# Side-chain replacements in a minibinder against a BlaI/MecI/CopY regulator

The target was a transcriptional regulator of the BlaI/MecI/CopY family from an Armatimonadota bacterium, possibly one domain of the full protein. Its binding site was a largely helical surface of nonpolar side chains, bordered by charged and polar groups.

Target sequence: MRDKSLGEQAQAVLRYIAERNGATVGEVVEGFGEPQGLSRSTVVTVMDRLRAQGYLTREKDADGVFRYVPAQPQEELLGWLISRFVEKTLAGRLTALSVYFTRSTKLTDGEKTELNRLLAKMENDNGE

The starting binder had 63 residues and met this surface with two helices.

Starting binder: MEKSLWDRYEEVQEKYKEYDKLENELKKKGYASDEESKELEKKLNEFFDAPLLFFKQFLRATR

Modelled complex:
């Protein structure tokens, strides 16, 4: 269950909500869904899936309408998303990615050190 | 103005899709020429560049 990455549609909805620090279903339908040709029921399904997966929580506003909000600050959500993506797509290739970072001219020595520490953490977490 | 972390994350996925598509096409063929192998390596490096840029920006945002 934790292993499923987000589909593109779910990611776009999450981004829309995260950039606004929360939204109701109606706000997402009007601002995101309708321009994309998505039904209200599709938007509701996606938003509830994001909540079930831990990306959003919901709370009732003063009008009794649920407002879906990011479960974590945006940087933490993105850190979590990229880590899961890297773990799923680069399993068995983390050494190759480390070599690529080490050879890069786009990174300082300090950045290479920090990124390789992050990759080592991902490898250990994946080996749990 | 620099790309957002969201834009960087989406770019990582796009580059992975490009690599994955070529890898699957070559896997279905069963063999790859030297030229096709070089193209696959090029796509892999293009993919690796995307998380590199994401994490570089991520570290700045969280420090």
């Amino acid at each position: 269950m934790r292993d499923k990455s987000l589909g593109e549609q779910a990611q776009a909805v999450l981004r829309y909500i995260a950039e606004r620090n929360g939204a109701t279903v109606g706000e997402v339908v009007e601002g995101f869904g309708e321009p994309q040709g998505l039904s209200r029921s599709t938007v509701v399904t996606v938003m509830d899936r994001l909540r079930a997966q831990g990306y959003l929580t919901r709370e009732k506003d003063a009008d009794g309408v649920f407002r879906y909000v990011p479960a974590q600050p945006q940087e933490e959500l993105l850190g979590w998303l990229i880590s899961r993506f890297v773990e799923k797509t680069l399993a068995g290739r983390l050494t190759a990615l480390s070599v690529y970072f080490t050879r890069s001219t786009k990174l300082t020595d300090g950045e290479k050190t920090e990124l390789n520490r992050l990759l080592a953490k991902m490898e250990n977490d994946n080996g749990e | 103005m620099e790309k957002s972390l969201w834009d960087r994350y989406e770019e990582v996925q796009e580059k992975y899709k490009e690599y994955d598509k070529l890898e699957n096409e070559l896997k279905k063929k069963g063999y790859a020429s030297d030229e096709e192998s070089k193209e696959l390596e090029k796509k892999l490096n293009e993919f690796f560049d995307a998380p590199l840029l994401f994490f570089k920006q991520f570290l700045r945002a969280t420090r």

Every structure and effect on binding described here is a computed estimate, plausible but unmeasured. Each variant was made from the running best and compared with it, and all replacements were in the binder.

## D7S and L59M

Predicted affinity decreased with D7S and L59M. Serine gave up the salt bridge from Asp7, on the first helix, to target Arg15. On the second helix, methionine kept leucine's packing against target Glu114 and Leu115 and also reached Glu111. The lost charge pair was a plausible cause, though neither replacement was tested alone.

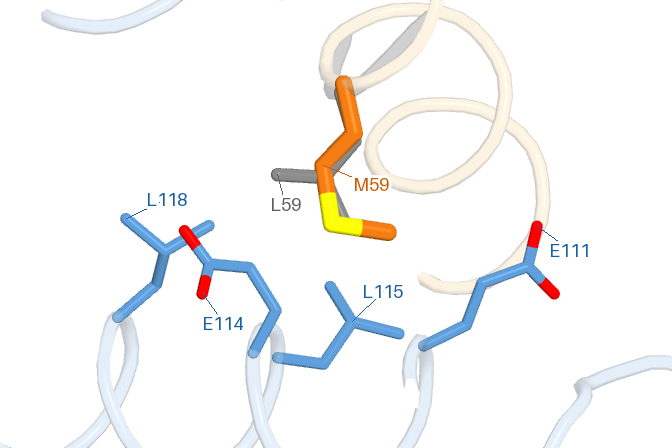
L59M beside target Glu111, Glu114, Leu115 and Leu118, with the old side chain gray, the new one orange and the target's residues blue. Only one of the repeated predictions is pictured each time, with dashes for its possible hydrogen bonds; some don't hold up in repeat predictions, and the text doesn't count them.

## Y9F, L52K and F55L

Together, Y9F, L52K and F55L were expected to hurt binding severely. Phe9 lacked tyrosine's hydrogen bond to target Gln11 but still packed well. Lys52 abandoned leucine's contacts around target Tyr100 and Phe101, and Leu55 lost phenylalanine's hold on target Ile82, Leu115, Leu118 and Met122. The binder's hydrogen bonds to Tyr100 also disappeared, suggesting that much of the second helix had loosened.

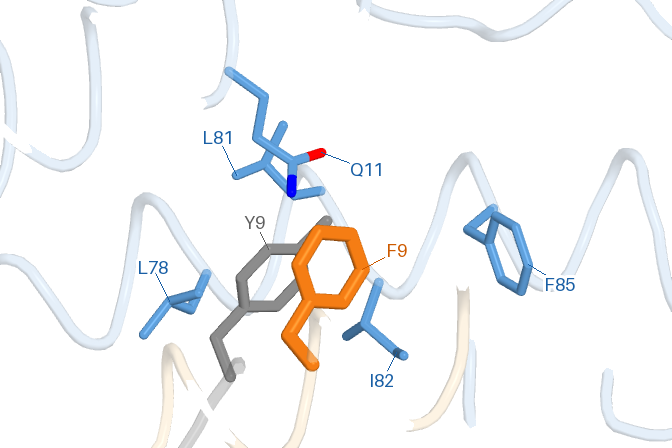
Y9F with target Gln11, Leu78, Leu81, Ile82 and Phe85.

## N45W and F58S

The variant carrying N45W and F58S had lower predicted affinity. Tryptophan still lay against target Tyr100, without the backbone hydrogen bond seen with Asn45. Serine only grazed target Glu75, whereas Phe58 had covered both Glu75 and Gly79. A glycine leaves room on a helix surface, which serine was probably too small to fill.

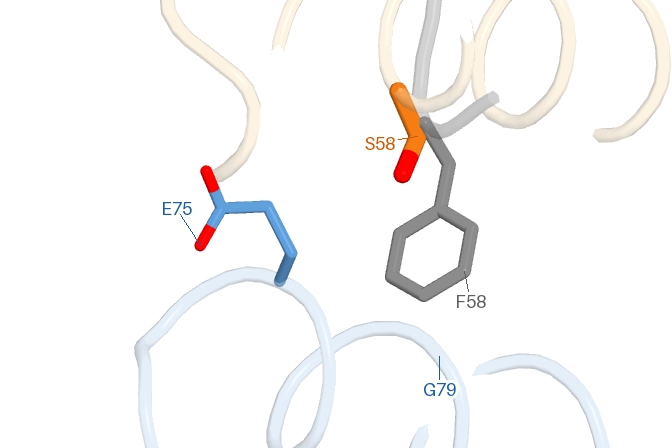
F58S near target Glu75 and Gly79.

## Y19F and F58Y

Predicted affinity increased with Y19F and F58Y, and this variant became the running best. Phe19, on the first helix, packed against target Arg93, which tyrosine had hardly reached. Tyr58 kept a ring over target Gly79 but left Glu75, while binder Trp6 gained contact with target Ala18. The benefit could not be assigned to either replacement alone.

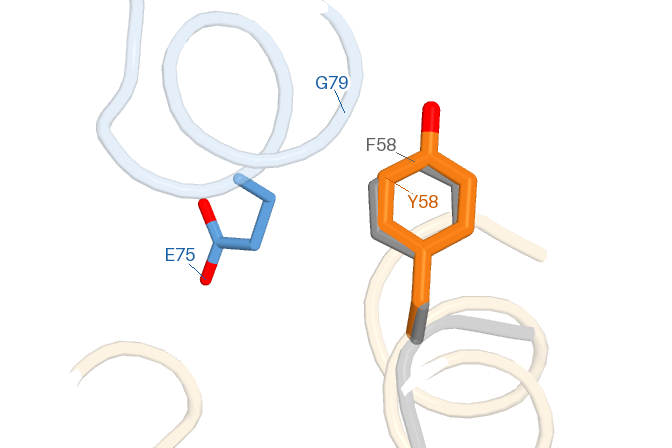
F58Y near target Glu75 and Gly79.

## K56L and Q57K

A large decrease in predicted affinity followed K56L and Q57K. Lys56 had formed a salt bridge with target Glu111 and a hydrogen bond to the backbone of target Lys106. Leucine could make neither and lay against target Leu115, while the new Lys57 packed on Glu111. The binder shifted, pulling its Leu52 away from target Tyr100 and Phe101, so the penalty may have reflected the wider rearrangement.

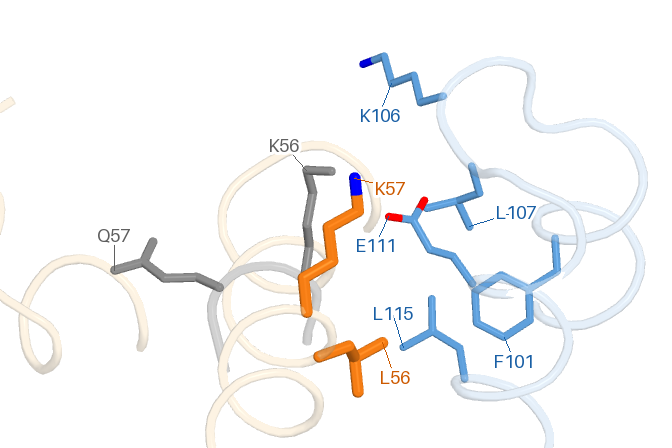
K56L and Q57K with target Phe101, Lys106, Leu107, Glu111 and Leu115.

## W6S and L53A

W6S with L53A was expected to hurt greatly, and no reliable binding arrangement emerged. Trp6 had spanned target Leu14, Arg15, Ala18, Leu78 and Leu81 while hydrogen-bonding to Gln74, a reach serine could not match. Leu53 had no stable contact with the target, but shortening it may have affected the binder's own structure.

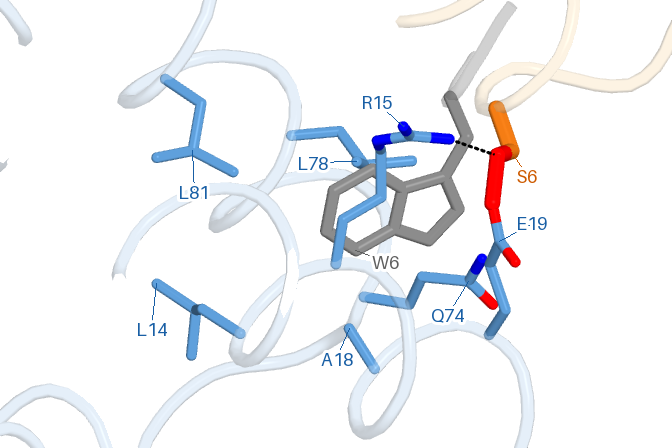
W6S with target Leu14, Arg15, Ala18, Gln74, Leu78 and Leu81.

## K56M and L59E

Introducing K56M and L59E lowered predicted affinity. Methionine retained contact with target Leu107 but lost lysine's polar interactions. Glu59 gave up leucine's packing on target Leu115 and only brushed Glu114. The pair removed a positive charge and added a negative one beside target Glu111 and Glu114, probably a poor match for that acidic edge.

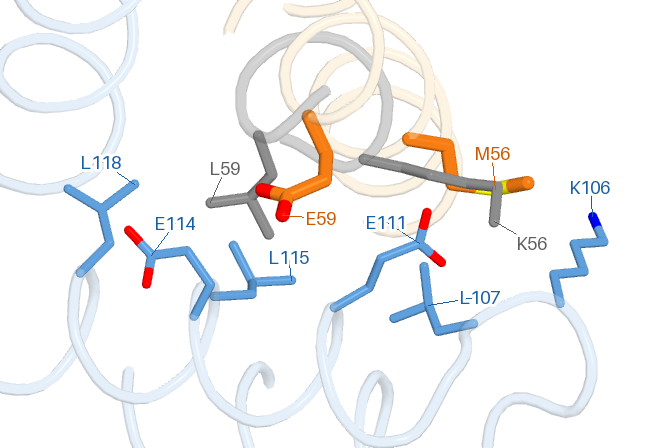
K56M and L59E near target Lys106, Leu107, Glu111, Glu114 and Leu115.

## F55R and Y58D

Predicted affinity fell sharply with F55R and Y58D, and the binder could no longer be placed with confidence. Phe55 had occupied the nonpolar patch around target Leu115, Leu118 and Met122, and Tyr58 had covered target Gly79. Burying charged groups there would cost them their surrounding water, a likely reason for the result.

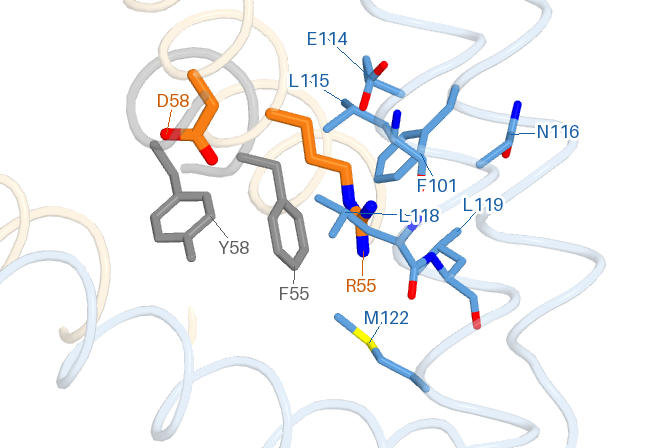
F55R and Y58D laid onto the earlier design's pose, near target Phe101, Leu115, Leu118 and Met122.

## F54L and L59N

The combination of F54L and L59N was expected to hurt. Leu54 kept phenylalanine's contact with target Ile82 but no longer reached Leu78. Asn59 hydrogen-bonded to target Glu114 in place of leucine's packing on Glu114 and Leu115. That bond, and added contacts from binder Phe55 and Tyr58, apparently did not make up for the lost nonpolar coverage.

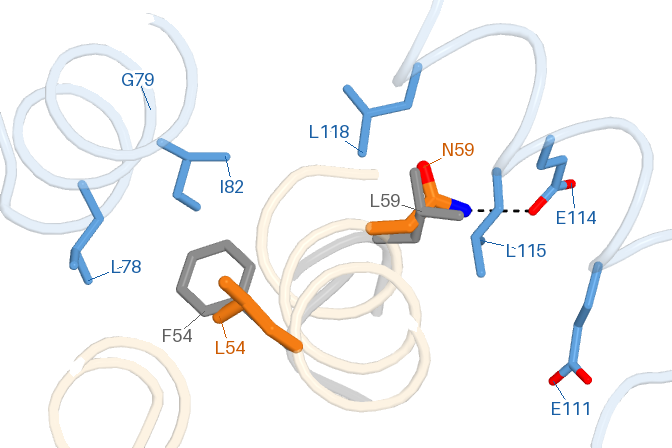
F54L and L59N with target Leu78, Ile82, Glu114 and Leu115.

## F47V and K56L

With F47V and K56L, predicted affinity decreased. Phe47, on the second helix, had packed on target Phe85 and Leu90, whereas the short valine only skimmed Phe85. The binder shifted, carrying Leu56 to target Ile82 and Phe101, away from lysine's former polar partners. Losing both the ring and the charge may have left the helix less firmly positioned.

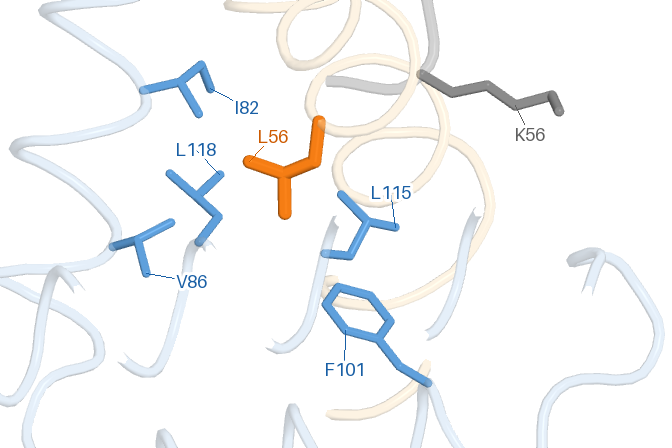
K56L with the old binder laid onto the new pose, near target Ile82, Val86, Phe101, Leu115 and Leu118.

## E23P and F48I

E23P and F48I also reduced predicted affinity. Proline removed the salt bridge from Glu23 to target Arg93 and may have distorted the first helix, since it lacks a backbone NH. Ile48 retained phenylalanine's contacts with target Leu97 and Tyr100 but missed Ala96. Binder Phe19 and Asn45 lost their contacts too.

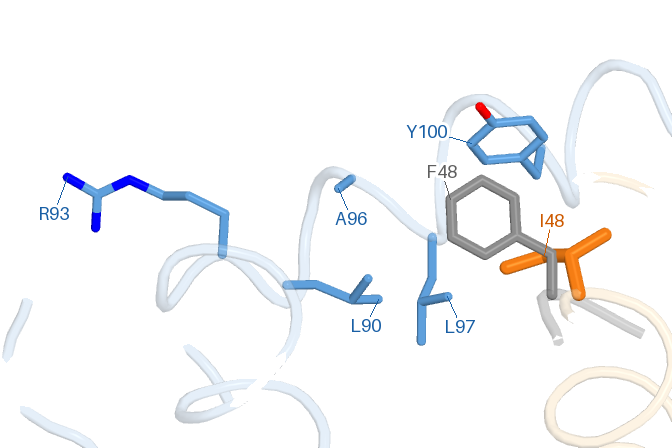
F48I with target Leu90, Arg93, Ala96, Leu97 and Tyr100.

## S4I and L53S

The variant with S4I and L53S suffered a large drop in predicted affinity and had no dependable bound arrangement. The old contacts did not explain this: Ser4, just before the first helix, only grazed target Arg15, and Leu53 had no lasting partner on the target. Both variants that shortened Leu53 had this outcome, hinting at a structural role, although each carried another replacement.

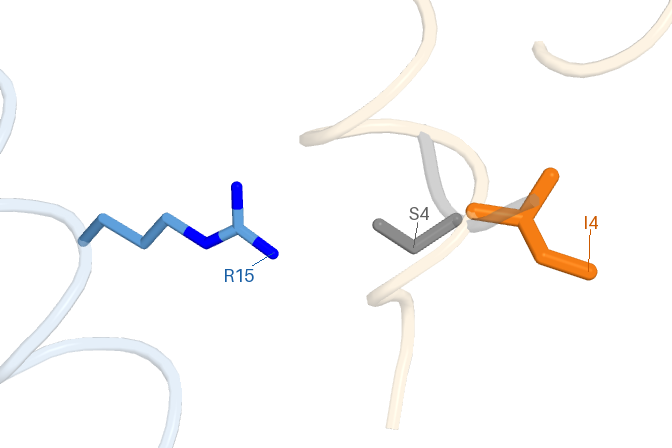
S4I beside target Arg15.

## F47Y and K56R

Though chemically conservative, F47Y and K56R were expected to hurt. Tyr47 gained a hydrogen bond to target Thr89 and stayed on Leu90, but left Phe85. Arg56 preserved the hydrogen bond to the target Lys106 backbone, while the salt bridge to target Glu111 passed to binder Arg60. As with valine at position 47, reduced packing on Phe85 was a possible cause.

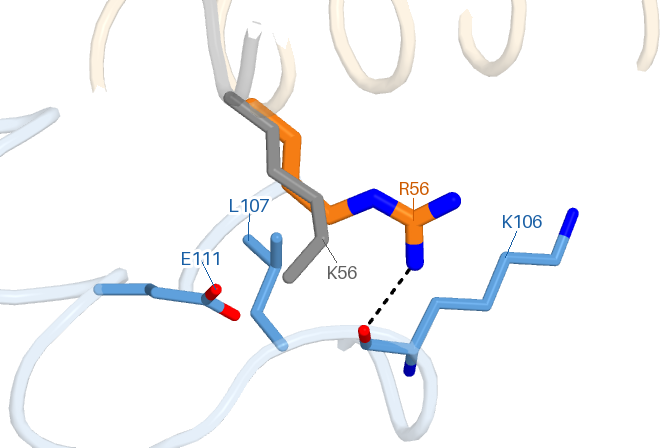
K56R with target Lys106, Leu107 and Glu111.

## M1H, P51L and L52K

M1H, P51L and L52K together increased predicted affinity and were carried forward in a new running best. Neither residue at position 1 held onto the target. Pro51 had scarcely reached target Leu97 and Phe101, whereas leucine packed on Ile82 and Leu97, plausibly filling spare space. Lys52 left target Tyr100 but rested on Phe101 and Leu107 and hydrogen-bonded to Ser104. The same lysine had made no stable contact alongside Y9F and F55L, so its fit seemed to depend on its neighbors.

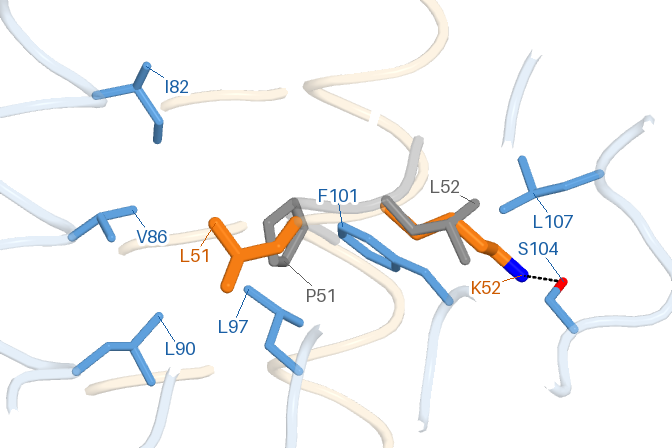
P51L and L52K with target Ile82, Leu97, Phe101, Ser104 and Leu107.

## S4E and D49Y

Predicted affinity decreased steeply with S4E and D49Y. In the running best, Ser4 hydrogen-bonded to target Arg15, and glutamate formed no lasting substitute despite its complementary charge. Asp49 had been only lightly in touch with target Tyr100, while Tyr49 packed on target Lys106. Binder Gln13, Phe19 and Asn45 also lost interactions, suggesting a disturbance along both helices.

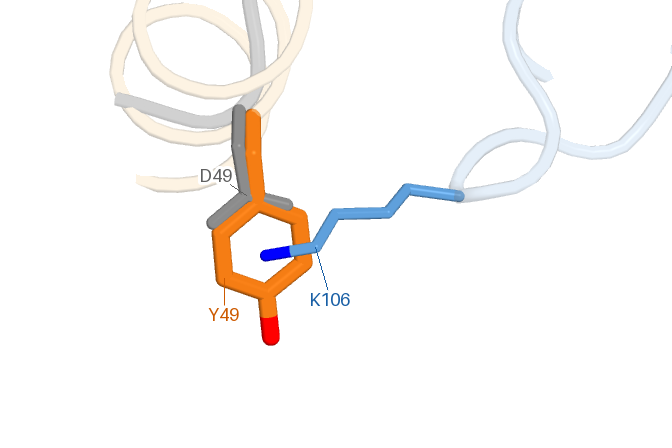
D49Y beside target Lys106, with the old binder laid onto the new pose.

## F19Y and N45L

F19Y with N45L was expected to help, and the variant became the running best. The restored Tyr19 hydrogen-bonded to target Arg93 in place of phenylalanine's packing, although binder Glu23 lost its salt bridge there. Leu45 packed on target Tyr100 without the backbone hydrogen bond seen with asparagine. Nearby, binder Asp49 regained a hydrogen bond to Tyr100 and Phe48 reached target Leu90, so better seating of this stretch may have contributed.

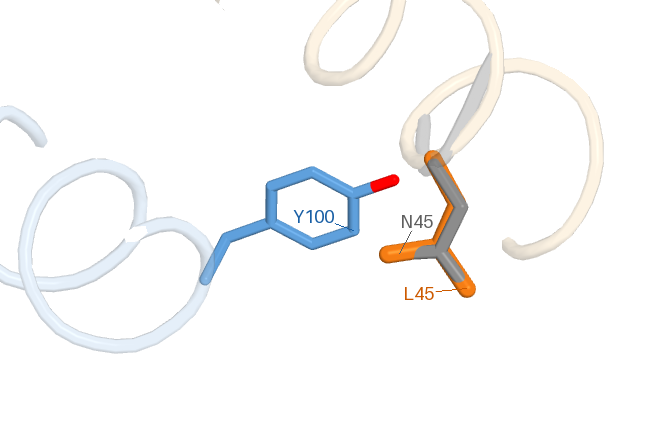
N45L beside target Tyr100.

## L5I and D49G

L5I and D49G brought a large decrease in predicted affinity. Ile5, on the first helix, packed on target Leu78 as leucine had. Gly49 lost aspartate's hydrogen bond to target Tyr100, but an earlier running best had managed without that bond. Helix stability offered another explanation, since glycine and the β-branched isoleucine both favor helices less than the residues they replaced.

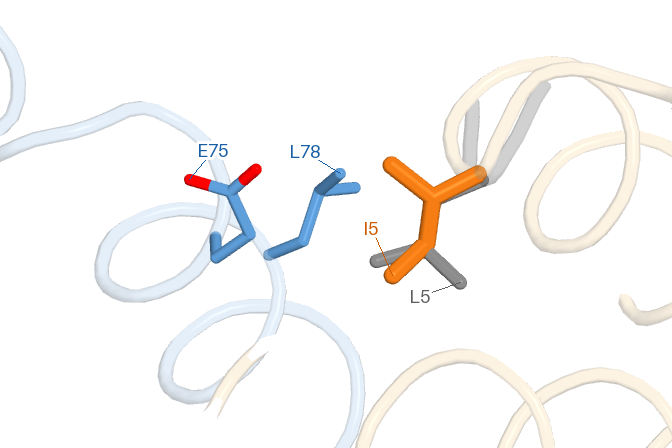
L5I near target Glu75 and Leu78.

## Y9F, Y19F and K56L

Predicted affinity was essentially unchanged by Y9F, Y19F and K56L, and the running best was retained. Phe9 kept tyrosine's packing and added target Phe85, while Phe19 traded the hydrogen bond to target Arg93 for packing. Leu56 lost lysine's polar interactions but settled against target Leu107, Glu111 and Leu115. The charge at position 56 therefore appeared dispensable in this setting, perhaps because new packing compensated.

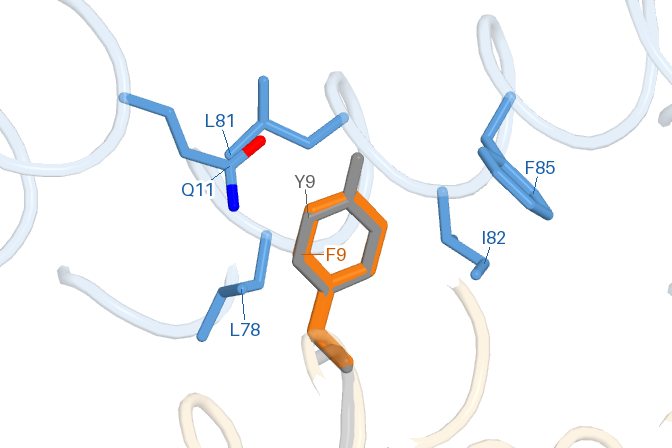
Y9F with target Gln11, Leu78, Leu81, Ile82 and Phe85.

## The resulting binder

The best design overall was the variant made with F19Y and N45L. It differed from the start by M1H, N45L, P51L, L52K and F58Y, position 19 having returned to tyrosine. Its predicted affinity was far higher than the starting binder's, and its interface was modelled with confidence.

Final binder: HEKSLWDRYEEVQEKYKEYDKLENELKKKGYASDEESKELEKKLLEFFDALKLFFKQYLRATR

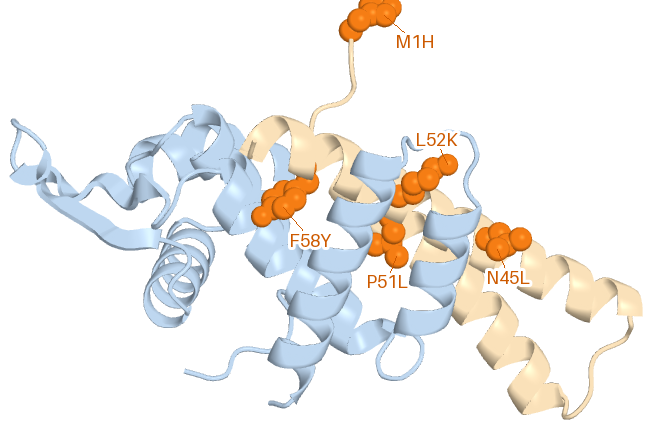
The whole final complex, with the target pale blue, the binder pale orange and side chains that differ from the start as orange spheres.

## What the predictions favor

The predictions favored broad nonpolar coverage from both helices. On the first, binder Trp6 and an aromatic residue at position 9 covered target Leu78 and Leu81. On the second, phenylalanines at 47, 48, 54 and 55 covered target Phe85, Leu97, Ile82 and Leu118, respectively. Leucines suited binder positions 45, 51 and 59, and an aromatic ring at 58 suited target Gly79.

Polar groups fitted the edges, with binder Asp7 facing target Arg15, Tyr19 facing Arg93, Asp49 facing Tyr100 and Lys56 facing Glu111. Positions 19 and 56 could also accept nonpolar side chains, and position 52 a lysine, given suitable neighbors.

The predictions argued against shrinking the interface aromatics, putting charge into the nonpolar patch or adding an acid beside target Glu114. Variants that shortened binder Leu53, replaced Ser4 or Asp49, or introduced glycine or proline into a helix also fared worse. Because replacements always came in groups, these preferences remained inferences about combinations.